# Reshaping a minibinder against MreD

The target is the rod shape-determining protein MreD from Candidatus Micrarchaeota, possibly a single domain of it: MSGFKNSVKYILALLFCVFFRILPRPPNIEPVMSASMPFAKEFGGYAGFAFAAFSMITLDFVSGRVGYWTIYTALAYGVVGYMAGAWLSRKKEAKGMDYAKFAFFATIFYDAVTAAAFGMQFGQSLQVTLIGQIPFTLYHLLGNLTLAYFVSPLIRKWIVTNPKLELDVSLR

The starting design is a 71-residue minibinder: MTEEEARKILELFGPSEDTEFDYEPDGDNLKVTELNPPDEEDRKTYDFAPDGTIIASRKKNGKLISFQKEI

Folding the sequences together gives this model.
Amino acid sequence: MSGFKNSVKYILALLFCVFFRILPRPPNIEPVMSASMPFAKEFGGYAGFAFAAFSMITLDFVSGRVGYWTIYTALAYGVVGYMAGAWLSRKKEAKGMDYAKFAFFATIFYDAVTAAAFGMQFGQSLQVTLIGQIPFTLYHLLGNLTLAYFVSPLIRKWIVTNPKLELDVSLR
Amino acid sequence: MTEEEARKILELFGPSEDTEFDYEPDGDNLKVTELNPPDEEDRKTYDFAPDGTIIASRKKNGKLISFQKEI
């Protein structure tokens, strides 16, 4: 699947997500999905899962905001990363629109699942939970669609499929 | 974050009409506490960070349950 030889690729994409997190940014706009989709497409669903889940955990640690939600959001985005592999493998080559189409449905799925978990634990009715989520999801869609269309192809080209980032790993 | 900004976001959590909130600055964060919970043993609090992150908590029967929500 991905090998140890591709480790620099994951590290660079993760650093991009960390850099994005610490800079001023619009609400609920983040690149984890747009970065994970090229890994899922090129290296398979398990790579997409692993990158998305590990990125969410890392970002919570960097932000100093680890909690019970960290496990839940990491698993939810991990599942999205896995599904990206299944969806995008139907195409020989994924382009910006292919990434954006997946991101549209995946963002709605992720937000619905995480909002439901929040509402259940916080004691909200389902109706309050879903209606209250709408503004958060609109921002999330704006970010994910934009990043999927413009940034995912660049991450694929410059990082995921870049042979200059492959380690010469004649390990023992 | 201002009290006005926090008040608008709190509407999304569906508080009752009678709910009153105490707003207390805490460094760069704004801490919001429900003053008149329907059950004194089930009080909600919100910690608004300047980057738009909200840690929403409820203390029910002595147990604190927290969840992060990002704007």

The site is largely helical, with the target's aromatic Trp69, Phe118, Phe122 and Phe136 alongside its polar Arg65 and Gln133. The binder meets it with helix 1, strands 3 to 5 and nearby loops. All complexes here are models, and all binding outcomes are predictions drawn from them. Each round alters the best design so far, called the working design.

## Lys69Ile

What happens when Lys69, in the binder's tail loop, becomes isoleucine? The variant scores far below the starting design. Lysine lies against the target's Phe118 and Phe136 and hydrogen-bonds to its Gln133, whereas the variant cannot be placed reliably. A short, branched hydrocarbon probably lacks both the reach and the polar tip this spot needs.

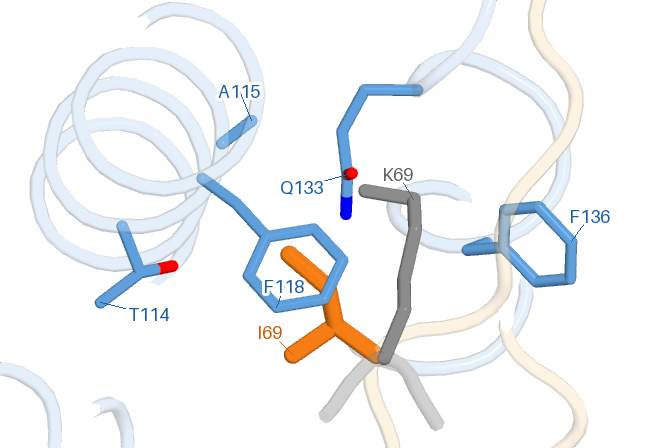
Lys69Ile near the target's Phe118, Gln133 and Phe136, with the old side chain gray, the new one orange and target residues blue. Each close-up shows one of several predicted models, with close polar atoms joined by dashes; only those that persist from model to model count as bonds in the text.

## Phe13Trp

Does the size of the ring matter in helix 1? Phe13Trp is predicted to be tolerated, with no clear change. Tryptophan keeps the contact with the target's Phe118 and adds Phe136, but the backbone hydrogen bond to its Gln124 disappears. The gains and loss may offset each other, and phenylalanine stays.

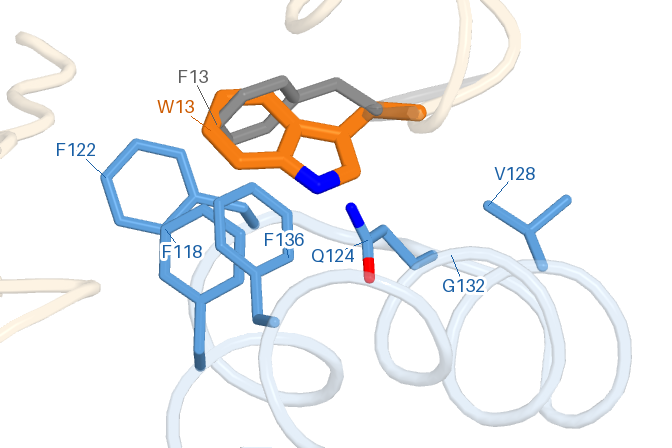
Phe13Trp with the target's Phe118, Gln124 and Phe136.

## Tyr46Met

Can methionine stand in for tyrosine on strand 3? Tyr46Met is predicted to be very damaging. Tyrosine rests against the target's Phe122, and without it the model finds no dependable binding arrangement. A flexible chain may be a poor replacement for a flat ring, at the interface or within the binder's fold.

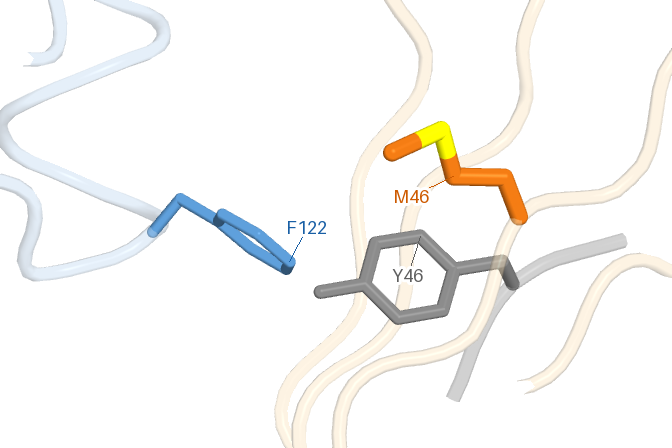
Tyr46Met beside the target's Phe122.

## Ser66Ile

How does Ser66Ile fare on strand 5? It is far less likely to bind, by the model. Serine touches the target's Trp69, while the variant has no convincing placement. An aromatic neighbor might seem to invite a hydrophobic partner, but there may be no room for one this bulky.

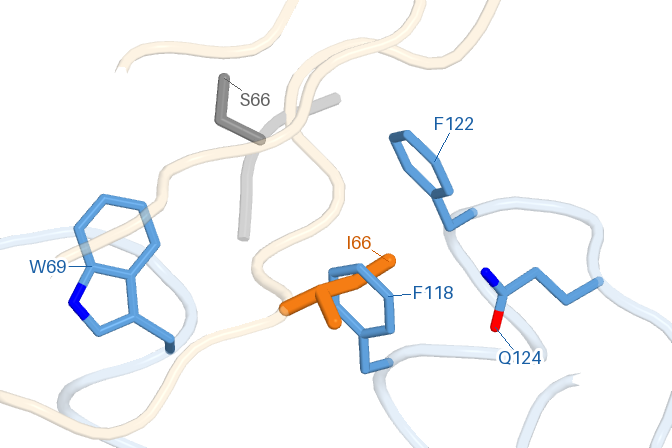
Ser66Ile, overlaid on the earlier design's pose, near the target's Trp69.

## Phe13Leu and Phe67Trp

What comes of pairing Phe13Leu in helix 1 with Phe67Trp on strand 5? The pair scores above the working design and is carried forward. Leu13 touches the target's Phe118 and Phe136, giving up the backbone bond to Gln124. Where Phe67 meets only the target's Phe118, tryptophan also reaches its Trp69, Tyr72 and Ala117. The broad indole plausibly fills this aromatic pocket better, though neither substitution can be credited alone.

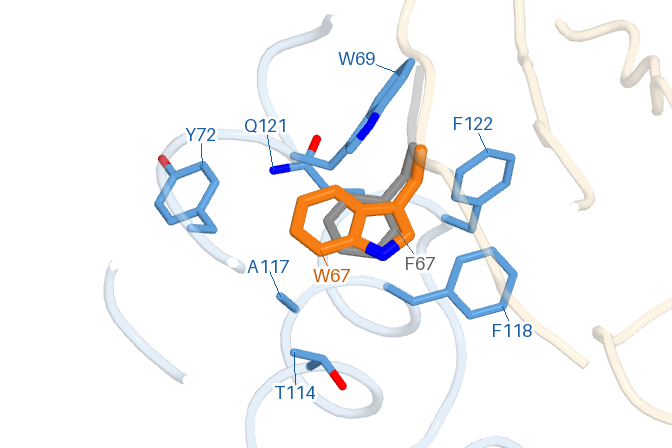
Phe67Trp among the target's Trp69, Tyr72, Ala117 and Phe118.

## Ala56Gly

How much does a methyl group on strand 4 matter? Ala56Gly is expected to hurt badly. Alanine nestles against the target's Phe118 and Phe122, and with glycine the binder's position becomes uncertain. Glycine removes that hydrophobic contact and probably loosens the strand too.

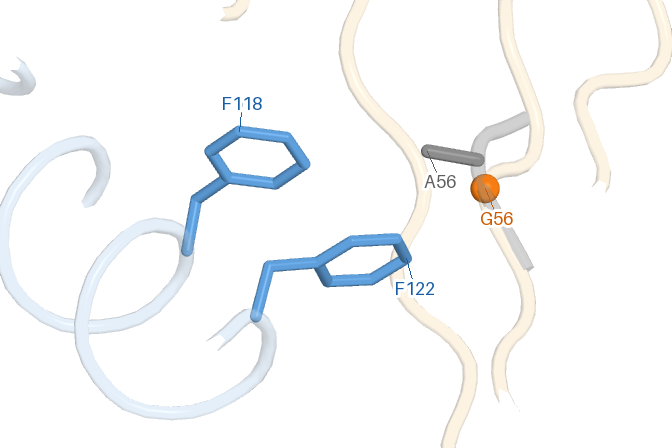
Ala56Gly beside the target's Phe118 and Phe122.

## Leu13Arg and Ala56Met

What if Leu13Arg and Ala56Met bring longer side chains to helix 1 and strand 4? The variant is expected to be a much weaker binder. Both original residues touch the target's Phe118, and no trustworthy complex emerges once they change. Arginine may put charge into a greasy patch, or methionine may overfill its space; this round cannot say which.

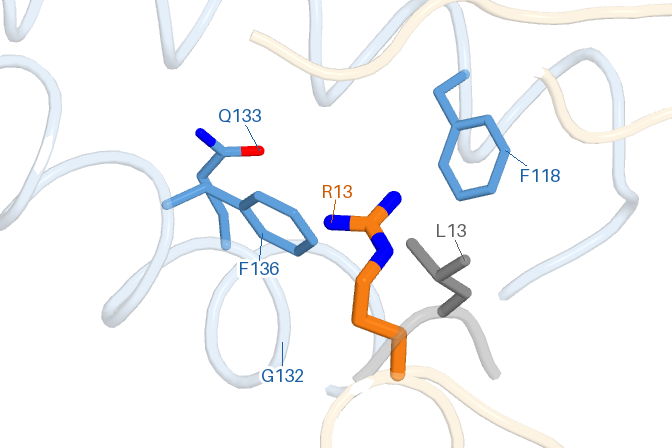
Leu13Arg, overlaid on the earlier design's pose, near the target's Phe118 and Phe136.

## Ser57Tyr and Ile71Ser

What follows from Ser57Tyr on strand 4 with Ile71Ser at the C-terminus? Together they score far below the working design. Ser57 only grazes the target's Phe122, and Ile71 its Asn28, yet the model can no longer settle on a placement. Such light contacts explain neither the loss nor which substitution causes it.

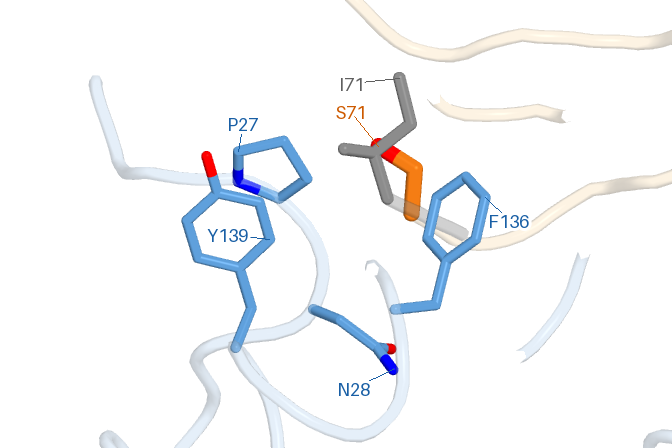
Ile71Ser near the target's Pro27, Asn28 and Phe136.

## Leu12Lys

What does a charge do at position 12 of helix 1? Leu12Lys is predicted to be highly damaging. Leucine covers the target's Gly132, Pro135 and Phe136, while lysine keeps only Pro135. This nonpolar surface appears to want a compact hydrophobic partner and offers little to an amino group.

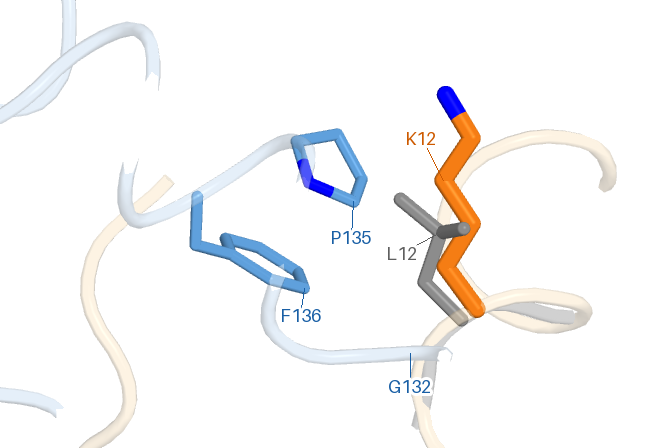
Leu12Lys by the target's Gly132, Pro135 and Phe136.

## Gln68His

Is histidine equivalent to glutamine on strand 5? Gln68His is much less likely to bind, by the model. Both residues touch the target's Trp69. Elsewhere, the binder's Asp51 loses its salt bridge to the target's Arg65, while the binder's Glu70 gains one to the target's Arg25. The ring may disturb the polar network around Arg65.

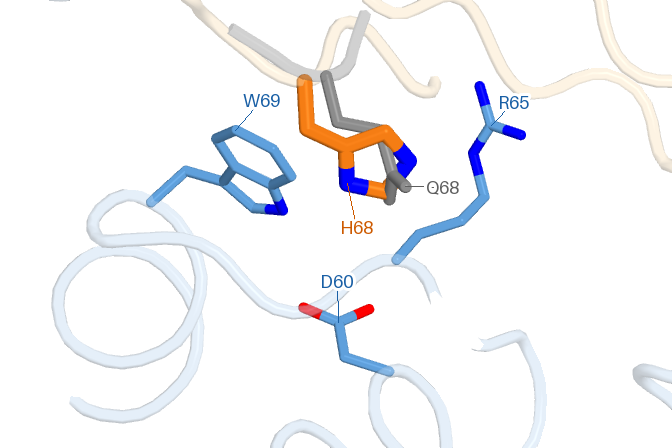
Gln68His with the target's Asp60, Arg65 and Trp69.

## Glu70Asn

What is the effect of Glu70Asn in the tail loop? It is expected to help, and joins the working design. Glutamate merely brushes the target's Asn28 and Phe136, whereas asparagine settles against Phe136. The binder's Ile71 gains a backbone hydrogen bond to the target's Asn28, and the binder's Trp67 reaches the target's Thr114. A shorter, neutral residue seems to let the tail sit closer.

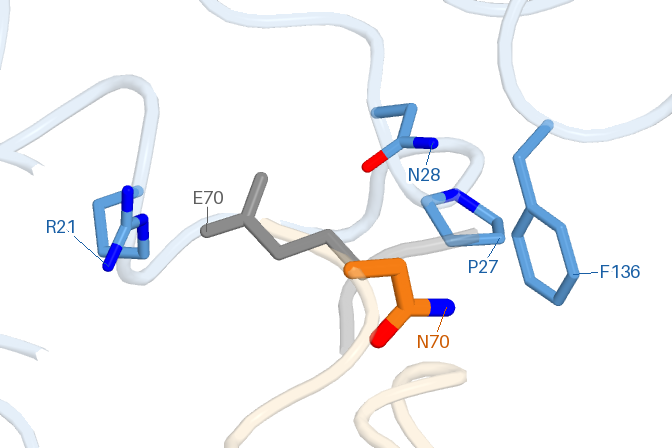
Glu70Asn near the target's Pro27, Asn28 and Phe136.

## Gln68Glu and Lys69Arg

How do two look-alike replacements, Gln68Glu and Lys69Arg, perform together? They are expected to hurt severely. Arginine keeps lysine's partners, the target's Phe118, Gln133 and Phe136. Glutamate still touches the target's Trp69 but brings negative charge close to its Asp60. Repulsion is a plausible contributor, although the pair leaves the cause open.

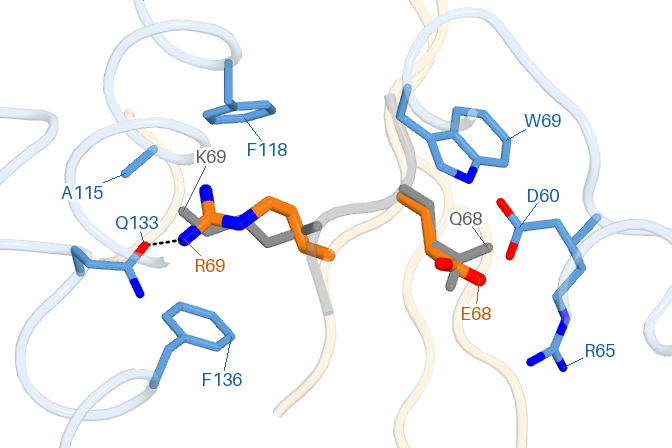
Gln68Glu and Lys69Arg with the target's Asp60, Trp69, Phe118, Gln133 and Phe136.

## Leu13Phe and Pro15Tyr

Where do we land with Leu13Phe in helix 1 and Pro15Tyr in the following loop? The variant is expected to be a stronger binder and becomes the working design. Phe13 touches the target's Phe118 and Phe136, just as leucine does, and neither residue at position 15 holds a lasting contact. The binder's Ala56 picks up Phe118 while its Leu12 loses Phe136. These shifts do not clearly explain the gain or assign it to either substitution.

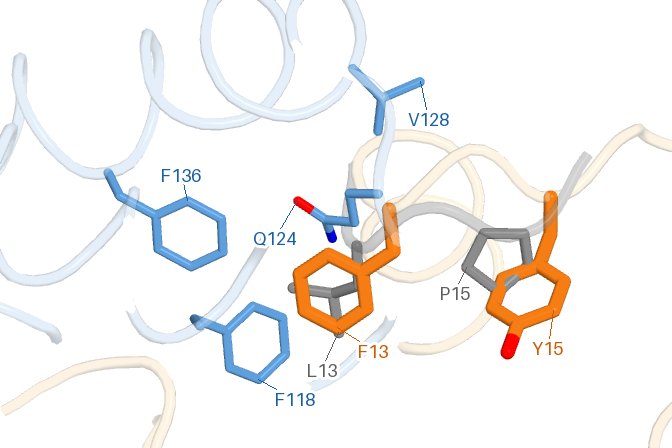
Leu13Phe and Pro15Tyr, with the target's Phe118 and Phe136.

## Gln68Phe

What does a nonpolar ring do at binder position 68? Gln68Phe scores below the working design. Contact with the target's Trp69 persists, but the binder's Ile71 loses its hold on the target's Arg25 and Tyr110. The ring gains no new partner and may displace the tail.

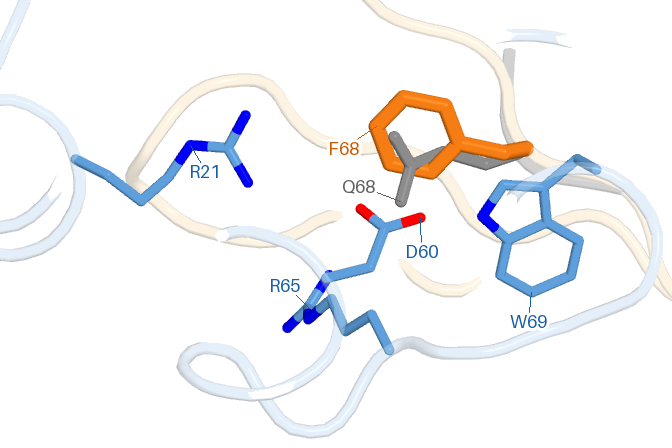
Gln68Phe near the target's Arg21, Asp60, Arg65 and Trp69.

## Ala56Val

How does strand 4 take Ala56Val? The substitution is predicted to be advantageous and is kept. Valine retains the target's Phe118 and Phe122. The binder's Ile65 now also meets Phe122, and its Lys44 hydrogen-bonds to that residue's backbone, although its Asp51 loses a salt bridge to the target's Arg25. Valine suits strands and probably fills the space more snugly than alanine or glycine.

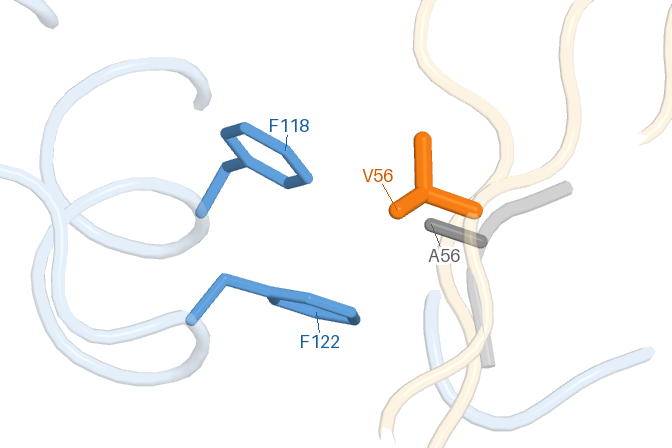
Ala56Val against the target's Phe118 and Phe122.

## Trp67Phe and Lys69Arg

What results from combining Trp67Phe with Lys69Arg? The pair is predicted to be very damaging. Phenylalanine loses the target's Tyr68 but keeps the rest of the pocket, and arginine preserves lysine's partners. So small a difference in contacts hardly accounts for the drop.

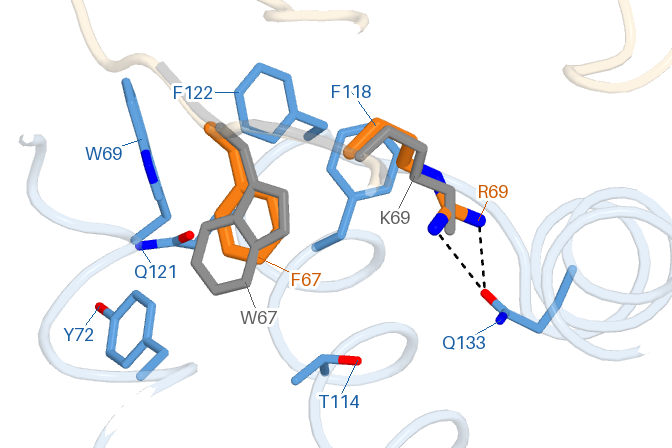
Trp67Phe and Lys69Arg among the target's Trp69, Tyr72, Phe118 and Gln133.

## Lys69Arg

And what does Lys69Arg do alone? It scores far below the working design. Arginine still lies against the target's Phe118 and Phe136, but its hydrogen bond goes to the backbone of Gly132 instead of Gln133. The binder's Leu12 loses Gly132 and Phe136, suggesting that the wider guanidinium crowds helix 1. Arginine could therefore explain both earlier pairs containing it, leaving the effects of Gln68Glu and Trp67Phe unresolved.

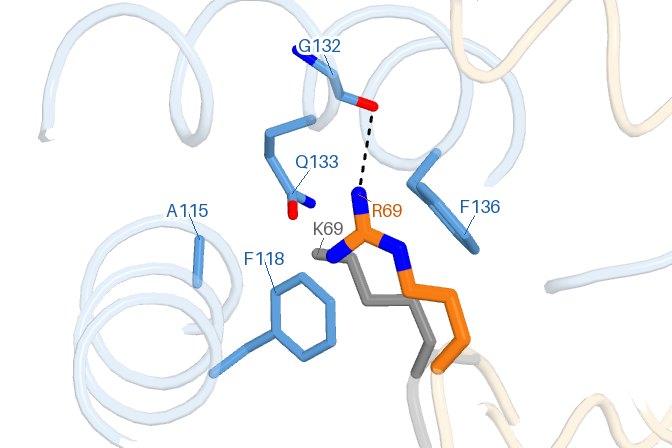
Lys69Arg with the target's Phe118, Gly132, Gln133 and Phe136.

## Gln68Lys

How does positive charge fare at binder position 68? Gln68Lys is expected to make a much weaker binder. Lysine keeps the target's Trp69 and forms a salt bridge with its Asp60, but also sits near its positive Arg21 and against Arg65. The binder's Ile65 loses the target's Gln121 and Phe122. Among mixed charges, a salt bridge may cost more than it earns.

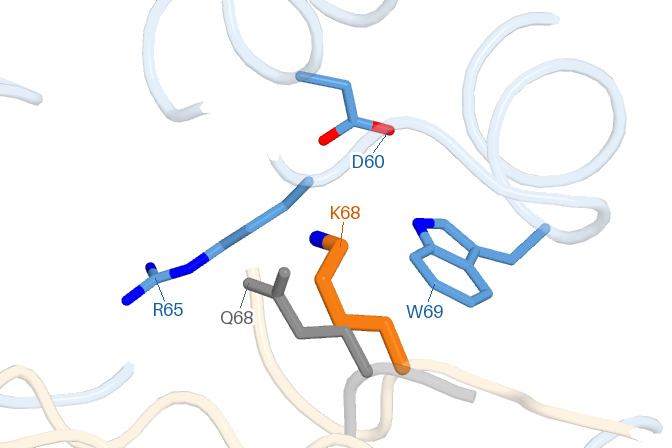
Gln68Lys beside the target's Asp60, Arg65 and Trp69.

## What MreD asks of a binder

The best design overall carries Pro15Tyr, Ala56Val, Phe67Trp and Glu70Asn, and scores far above the start with a confidently modeled interface: MTEEEARKILELFGYSEDTEFDYEPDGDNLKVTELNPPDEEDRKTYDFAPDGTIIVSRKKNGKLISWQKNI

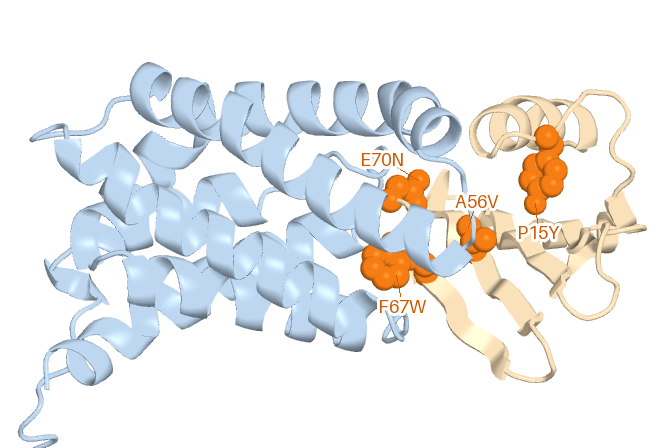
The final complex, with the target pale blue, the binder pale orange and side chains that differ from the start as orange spheres.

The predictions favor close hydrophobic coverage of the target's Phe118, Phe122 and Phe136. On the binder, that means leucine at 12, a large nonpolar residue at 13 and compact valine at 56. Tryptophan at 67 spans the pocket by the target's Trp69 and Tyr72, though it and the binder's Tyr15 are never tested alone.

Polar positions appear just as exacting. The models prefer the binder's Lys69, threading past the target's rings to Gln133, a flexible, neutral glutamine at 68, and short asparagine at 70. In the final model, the binder's Asp51 and Thr53 hold the target's Arg65, while the binder's terminal backbone bonds to the target's Arg25 and Asn28.

On the binder, the predictions argue against lysine at 12, methionine in place of Tyr46, glycine at 56, isoleucine in place of Ser66, rings or positive charge at 68, and either isoleucine or arginine at 69.